The target was a putative minor capsid protein from Bacillus.

Target sequence: MVKPIPIQLLIHSVQYEEFKGSGSFGDEWEASKALTNVRVEAPTTLQRTETREDKVAQAILFYDCALSNPKNIQFKENDKITFNNKTMYVKTVDPIYGFTLHHYELVLV

Starting minibinder sequence: GNFRFRIYLWPYKEDDDDDDDITNYLILVRIRDRKKKKAFAARLEIPSDNKNKKKVKKEVKKIKKLLKKIEKKDDISFDDIKKKLKKYGFTIIN

Folding the sequences together gives this model.
Amino acid sequence: MVKPIPIQLLIHSVQYEEFKGSGSFGDEWEASKALTNVRVEAPTTLQRTETREDKVAQAILFYDCALSNPKNIQFKENDKITFNNKTMYVKTVDPIYGFTLHHYELVLV
Amino acid sequence: GNFRFRIYLWPYKEDDDDDDDITNYLILVRIRDRKKKKAFAARLEIPSDNKNKKKVKKEVKKIKKLLKKIEKKDDISFDDIKKKLKKYGFTIIN
């Protein structure tokens, strides 16, 4: 059994819009919903990071499968995240597996 | 090498902790295999009082050196990396 990310670190809420795909007039997203109990980590707070991916990232979002809501989100590239009135897009989805899926790390650009 | 690393250092306090002078530090390391597009994480909790941030930062520097040595290896697996992290004191998220 692997502990979730401590709840005291999951202090943020964001607006999430799942990418639908491209339509006749460009890209389309599903209706906005809140993700709660997540953590948005700015690149300037990282102690040591991957060089190239960190240089393009605006933020890293941590979503804990046990503690974050809503449950059972299937994150994918081009999903839209809005935090503090700043709109960002998922570039990379890193699922972190233990015996089961433990959390996601999303690179936002 | 084929692996990339992220290190996060996060201070926090337990809600029910009777000792307000104790700050826990969570060190989270994420290891990504760029070729296979898979990742795992490992965590290390370091209890530290409010006066000893320098000691925690030294610990992070040691961890960065370990990860840089691993990054230079050409033929190392996730299992090998997990063993090295466990030996250092990490709990693997598995």
């Amino acid at each position: 059994m692997v502990k979730p990310i401590p709840i005291q670190l999951l202090i943020h809420s964001v607006q999430y819009e799942e990418f639908k795909g491209s339509g006749s007039f460009g890209d389309e997203w599903e209706a906005s919903k809140a993700l709660t109990n997540v953590r948005v980590e700015a690149p300037t707070t990282l102690q040591r990071t991957e060089t190239r991916e960190d240089k393009v990232a605006q933020a890293i979002l941590f979503y804990d499968c046990a503690l974050s809501n809503p449950k059972n989100i299937q994150f994918k590239e081009n999903d839209k995240i809005t935090f503090n009135n700043k709109t960002m897009y998922v570039k990379t989805v890193d699922p972190i597996y233990g015996f089961t899926l433990h959390h996601y790390e999303l690179v936002l650009v | 090498g084929n692996f990339r690393f992220r290190i996060y250092l996060w201070p926090y306090k337990e809600d029910d902790d009777d000792d307000d002078d104790i700050t826990n530090y969570l060190i989270l390391v994420r290891i990504r295999d760029r070729k296979k597009k898979k990742a795992f994480a490992a965590r290390l909790e370091i209890p530290s009082d409010n006066k000893n941030k320098k000691k925690v930062k030294k610990e992070v520097k040691k961890i960065k050196k370990l990860l840089k040595k691993i990054e230079k290896k050409d033929d190392i697996s996730f299992d090998d990396i997990k063993k090295k992290l466990k030996k250092y004191g990490f709990t693997i998220i598995n």

All structures and outcomes were computed predictions, with nothing measured in a laboratory.

## Candidate 1: L28I/R30Y

Both edits lay on the binder's second strand. Leu28 grazed target Phe62, His103 and Glu105, while Arg30 formed salt bridges with target Glu50, Asp94 and Glu105 and rested against Ile96. The candidate ranked far lower than the starting design. No reliable binding pose emerged, plausibly because tyrosine could not balance the acidic cluster, although L28I may have contributed.

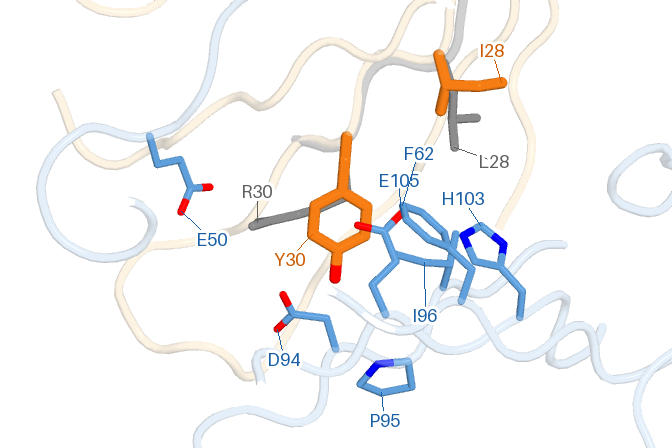
R30Y and L28I are overlaid on the earlier pose near target Glu50, Phe62, Asp94 and Glu105, with old side chains gray, new ones orange and target residues blue. In every panel, a dashed line is a polar contact in that particular model; only those that persist from model to model count as bonds in the text.

## Candidate 2: Y12H/R30E

Histidine replaced first-strand Tyr12, which lay against target Pro6, Gln8 and Leu9, and glutamate replaced the salt-bridging Arg30. The calculation strongly disfavored the pair. The binder could not be placed with confidence. Repulsion from the target's acids was a likely cause, though neither edit was tested alone.

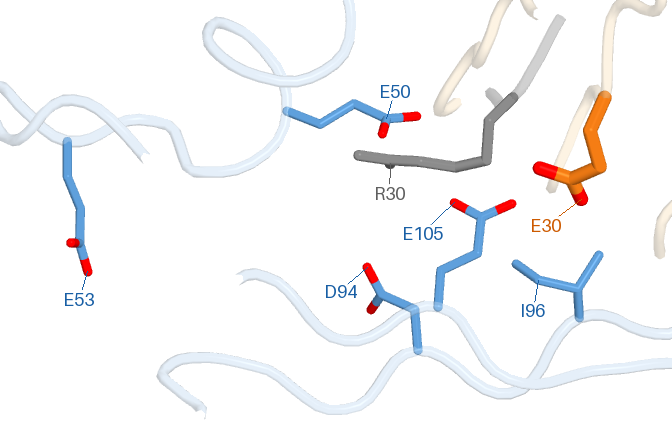
R30E is shown with target Glu50, Asp94 and Glu105.

## Candidate 3: R6K/R30N

Along with Arg30, this candidate changed first-strand Arg6, which paired with target Asp54 and Glu105 and touched Glu50. It was predicted to bind much more weakly, and its pose was uncertain. Losing the positive charge at binder position 30 was common to all three candidates so far, suggesting a shared cause.

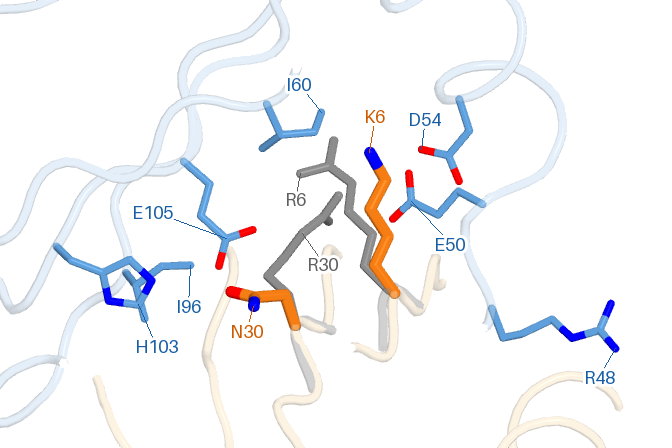
R6K and R30N are overlaid on the earlier pose near target Glu50, Asp54 and Glu105.

## Candidate 4: E14A/N94Q

Two binder loop residues changed: Glu14, which brushed target Gln8, and Asn94, whose backbone hydrogen-bonded to that of target Phe99. The ranking hardly moved, and neither edit was kept. Ala14 still brushed Gln8, while Gln94 only skimmed target Val2, Gly98 and Phe99, so the terminal hydrogen bond appeared dispensable.

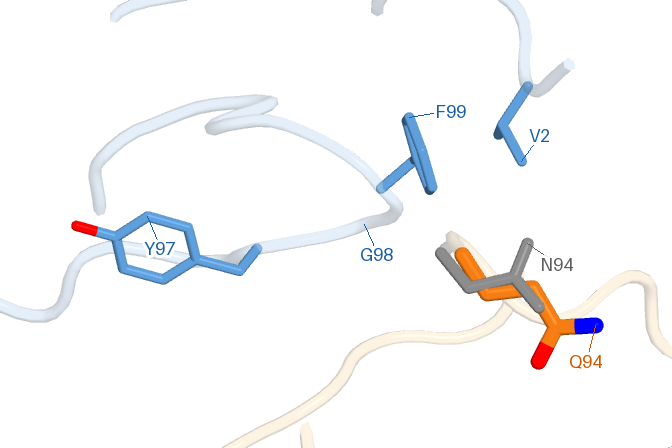
N94Q is shown beside target Val2, Gly98 and Phe99.

## Candidate 5: L26Y/A39E

Binder Leu26, on the second strand, rested on target Pro6, and third-strand Ala39 lightly touched target Pro95 and Ile96. The candidate was about level by the score and was set aside. Tyr26 reached target Leu9 as well as Pro6, but Glu39 sat against the like-charged target Asp94, and binder Arg43 lost a hydrogen bond. Gains and losses may have cancelled.

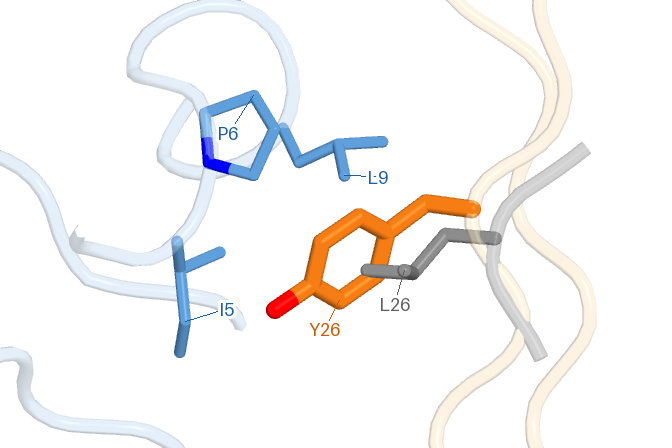
L26Y is shown with target Ile5, Pro6 and Leu9.

## Candidate 6: Y8R

On the binder's first strand, Tyr8 lay against target Glu41, Leu46 and Phe62. With arginine there, the modelled interaction became stronger, and this candidate became the running best. Arg8 formed a salt bridge with Glu41 while staying against Phe62. Arginine probably suited the site because it offered a charged tip to the acid and a hydrocarbon stem to the ring.

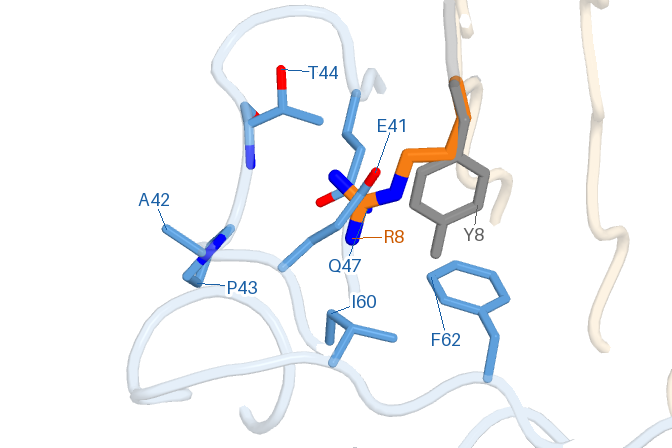
Y8R is shown with target Glu41, Ile60 and Phe62.

## Candidate 7: F40Y/R43Q

On the third strand, binder Phe40 grazed target Ile96, and Arg43 hydrogen-bonded to the backbone of target Lys3 and Pro4. The candidate was far superior by the score, so both edits joined Y8R in the running best.

Tyr40 packed against target Tyr97, while Gln43 kept the bond to Lys3 and touched target Val2. Binder Arg30 also regained contacts with target Glu50, Ile96 and Glu105. Aromatic packing and a neutral hydrogen-bond donor near a target lysine may both have helped seat the strand, but their contributions were not separated.

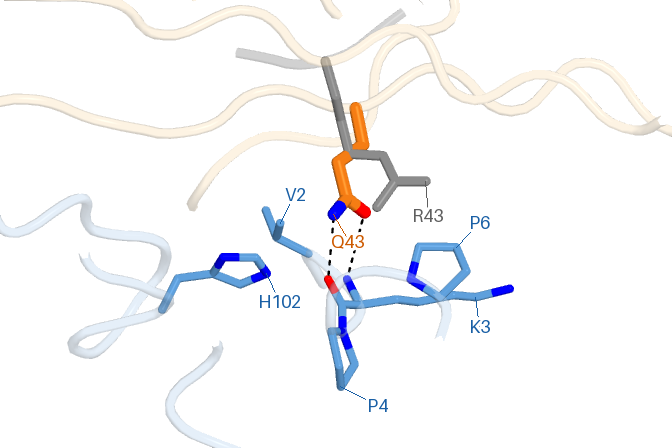
R43Q is shown with target Val2, Lys3 and Pro4.

## Candidate 8: K38V/Y40L

Binder Lys38 and Tyr40 both lay against target Tyr97. Replacing them made the modelled interaction much weaker. Val38 found no lasting contact, Leu40 only brushed target Ile96, and binder Ala39 lost its backbone hydrogen bond to Tyr97. The shorter side chains probably could not reach the ring, loosening the third strand.

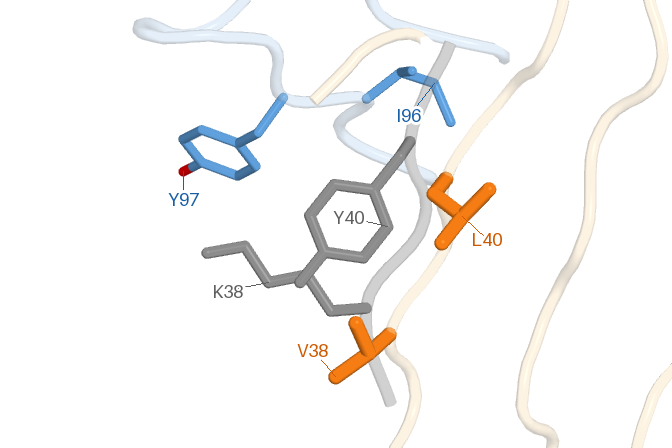
Y40L and K38V are shown with target Ile96 and Tyr97.

## Candidate 9: R8Y

This edit restored tyrosine where binder Arg8 paired with target Glu41 and touched Phe62. It ranked far below the running best. Tyr8 contacted target Leu46 and Phe62 and hydrogen-bonded to Glu105, but binder Arg30 lost its bridge to that acid. The comparison, now made in both directions, supported a role for positive charge near Glu41.

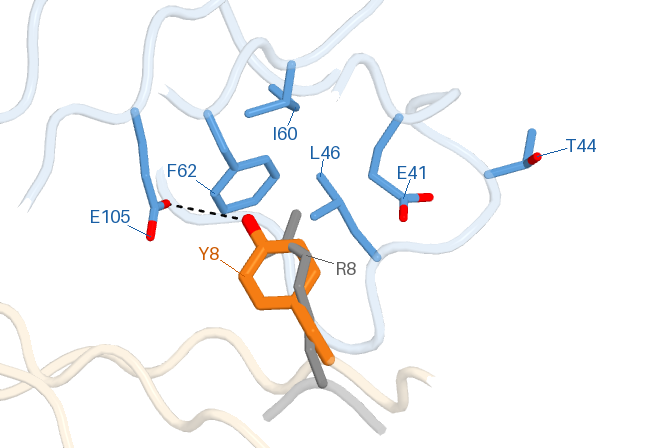
R8Y is shown with target Glu41, Leu46, Phe62 and Glu105.

## Candidate 10: A39S/K83N

Binder Ala39 shared a backbone hydrogen bond with target Tyr97, whereas Lys83, in the second helix, had no stable target contact. The calculation showed no real preference, and the running best stood. Ser39 kept the backbone bond, hydrogen-bonded to target Asp94 and touched Ile96. Salt bridges lost by binder Arg30 and Arg32 may have offset these gains.

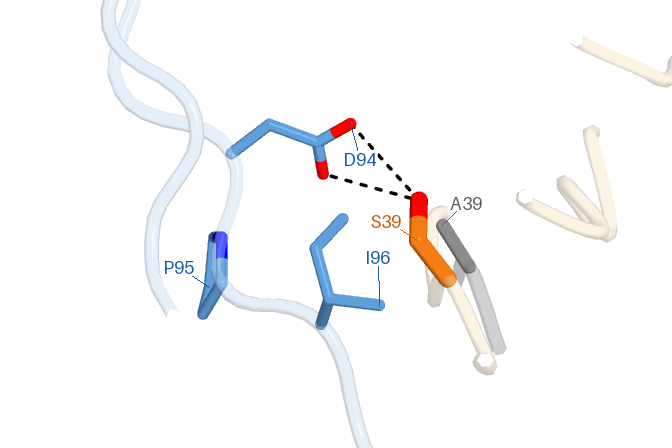
A39S is shown with target Asp94, Pro95 and Ile96.

## Candidate 11: E14D/A39S

The same edit at the backbone-paired Ala39 came with a shortening of binder Glu14, which skimmed target Gln8. Predicted binding was essentially unchanged, and neither edit was retained. Ser39 repeated its contacts, with the same losses elsewhere. Asp14 made no steady contact, again suggesting that this loop position mattered little.

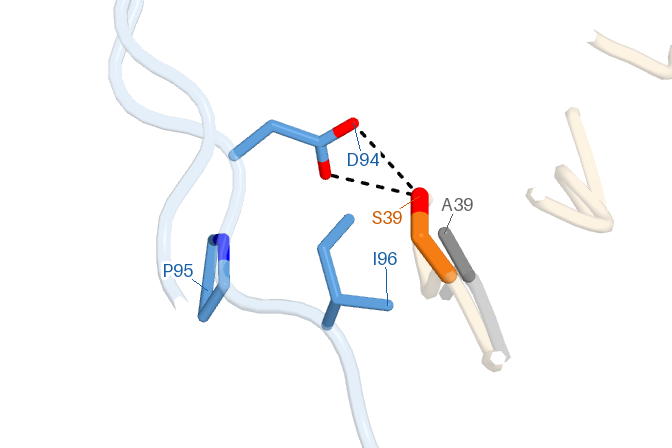
A39S appears beside target Asp94, Pro95 and Ile96.

## Candidate 12: I7F

Ile7, on the binder's first strand, made only marginal contact with target Leu46. Phenylalanine there was heavily disfavored by the calculation. The ring merely grazed target Thr44, Thr45 and Leu46, while binder Arg30 lost its bridges to target Glu50 and Glu105 and binder Trp10 left target Ile5. The local contacts did not explain the drop, though the binder's sheet may have shifted.

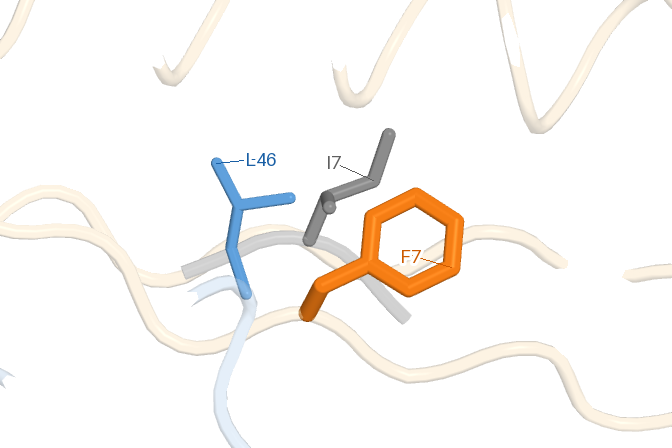
I7F is shown with target Leu46.

## Candidate 13: R30K

Lysine replaced binder Arg30, which bridged target Glu50, Asp94 and Glu105 and touched Ile96. The candidate ranked about the same, so arginine stayed. Lys30 kept all those partners except Glu50, and binder Arg8 gained a bridge to Glu105. Set against the earlier tyrosine, glutamate and asparagine variants, this suggested that positive charge mattered more than arginine's particular shape.

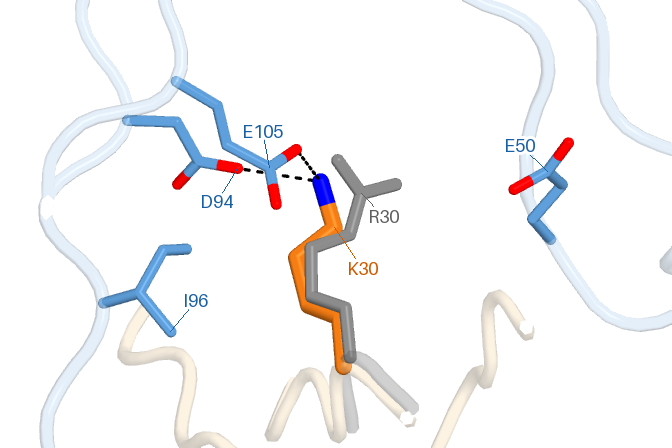
R30K is shown with target Glu50, Asp94, Ile96 and Glu105.

## Candidate 14: L26W

Tryptophan replaced binder Leu26, which rested on target Pro6. The candidate was predicted to bind far more weakly. Trp26 touched target Ile5 as well as Pro6, but binder Arg32 and Thr91 lost contacts with target Glu50 and Val2, respectively. Since tyrosine had been tolerated in an earlier background, the larger double ring may have exceeded the available room.

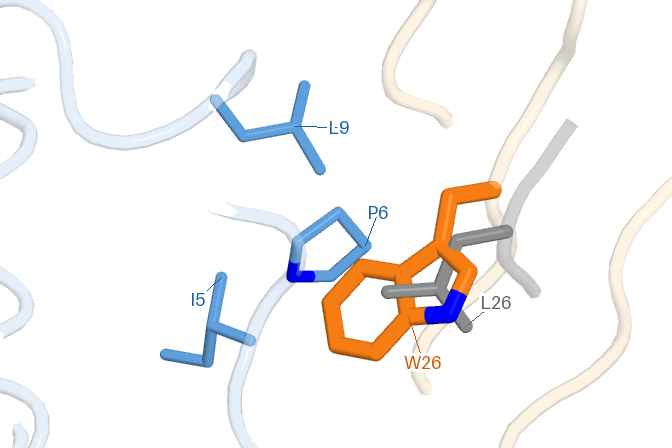
L26W is shown with target Ile5, Pro6 and Leu9.

## Candidate 15: A39S

Binder Ala39, the backbone partner of target Tyr97, now changed alone. The result was comparable by the score and was not carried forward. Ser39 again added contacts with target Asp94 and Ile96, while binder Arg6 and Arg30 lost salt bridges and Arg8 gained one. The hydroxyl apparently redistributed interactions without net benefit.

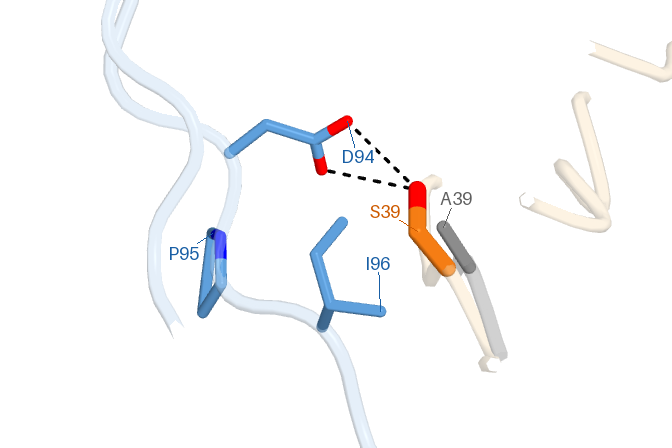
A39S is drawn with target Asp94, Pro95 and Ile96.

## Candidate 16: K13E/A39G

Binder Lys13, in a loop, brushed target Gln8, and Ala39 held its backbone bond to target Tyr97. The edited design was far inferior by the score and had no dependable pose. Flexible glycine may have unsettled a strand that tolerated alanine, serine and glutamate, but the charge reversal at position 13 could also have been responsible.

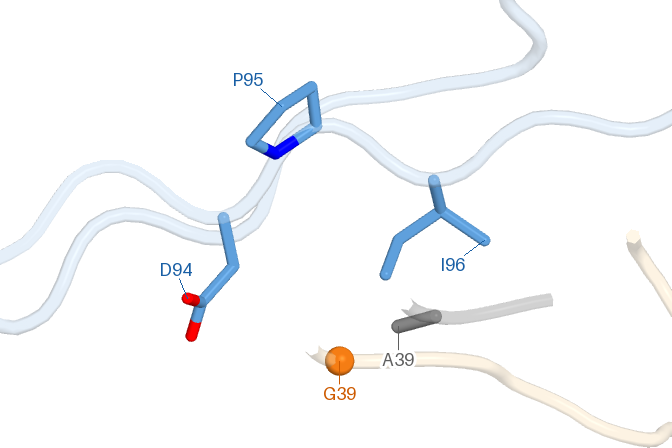
A39G is shown with target Asp94, Pro95 and Ile96.

## Candidate 17: R8E/E14D

Binder Arg8 engaged target Glu41 and Phe62, while Glu14 scarcely reached target Gln8. With both changed, the candidate ranked much lower, and no binding mode was confidently predicted. Because E14D had been tolerated in candidate 11, repulsion between binder Glu8 and target Glu41 was the likelier cause.

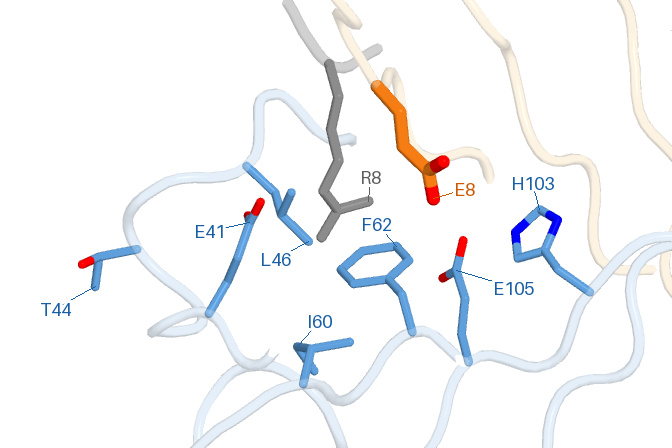
R8E is shown with target Glu41, Phe62 and Glu105.

## Candidate 18: I7L/K38E

Binder Ile7 grazed target Leu46, and Lys38 lay against target Tyr97. The modelled interaction weakened greatly with these edits. Leu7 gained backbone hydrogen bonds to target Gln47 and Arg48, but Glu38 had no steady partner, and binder Ala39, Tyr40 and Ala41 all lost their hold on Tyr97. Losing the third-strand contacts probably outweighed the gain, though either edit could have caused it.

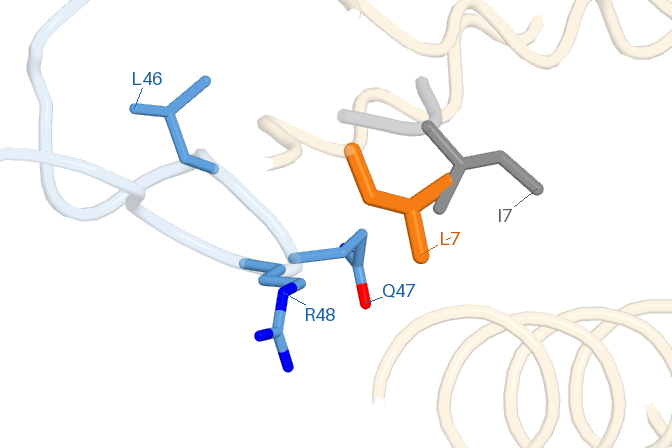
I7L is shown with target Leu46, Gln47 and Arg48.

## The resulting design

The overall best was candidate 7, carrying Y8R/F40Y/R43Q. It ranked far higher than the starting design, and its interface was predicted with confidence.

Final sequence: GNFRFRIRLWPYKEDDDDDDDITNYLILVRIRDRKKKKAYAAQLEIPSDNKNKKKVKKEVKKIKKLLKKIEKKDDISFDDIKKKLKKYGFTIIN

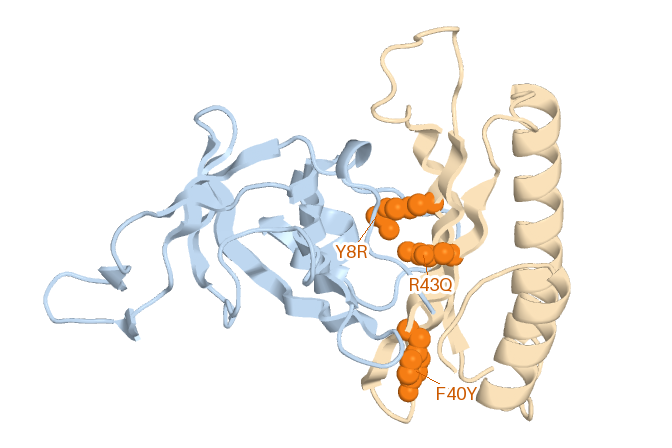
The whole complex is shown with the target pale blue, the binder pale orange and the side chains changed by Y8R/F40Y/R43Q as orange spheres.

The predictions favored a binder sheet that presented positive charges to the target's acids. Arginine at binder position 8 met target Glu41, and arginine or lysine at 30 met target Asp94 and Glu105, with binder Arg6 and Arg32 adding further salt bridges. Binder Trp10, Tyr12 and Leu26 supplied aromatic and aliphatic cover for target Ile5, Pro6, Leu9 and Phe62.

On the third strand, the favored arrangement paired the backbones of binder residues 39 and 41 with target Tyr97, with alanine or serine serving at 39. The long Lys38 and aromatic Tyr40 packed against that same target residue, and Gln43 hydrogen-bonded to the backbone of target Lys3.

The predictions argued against losing the positive charge at binder position 8 or 30, and against phenylalanine at 7 or tryptophan at 26. Less certainly, because the edits came in pairs, they disfavored shorter side chains at 38 and 40 and glycine at 39. Extra local contacts generally brought no predicted gain when they cost the salt bridges or the hold on target Tyr97.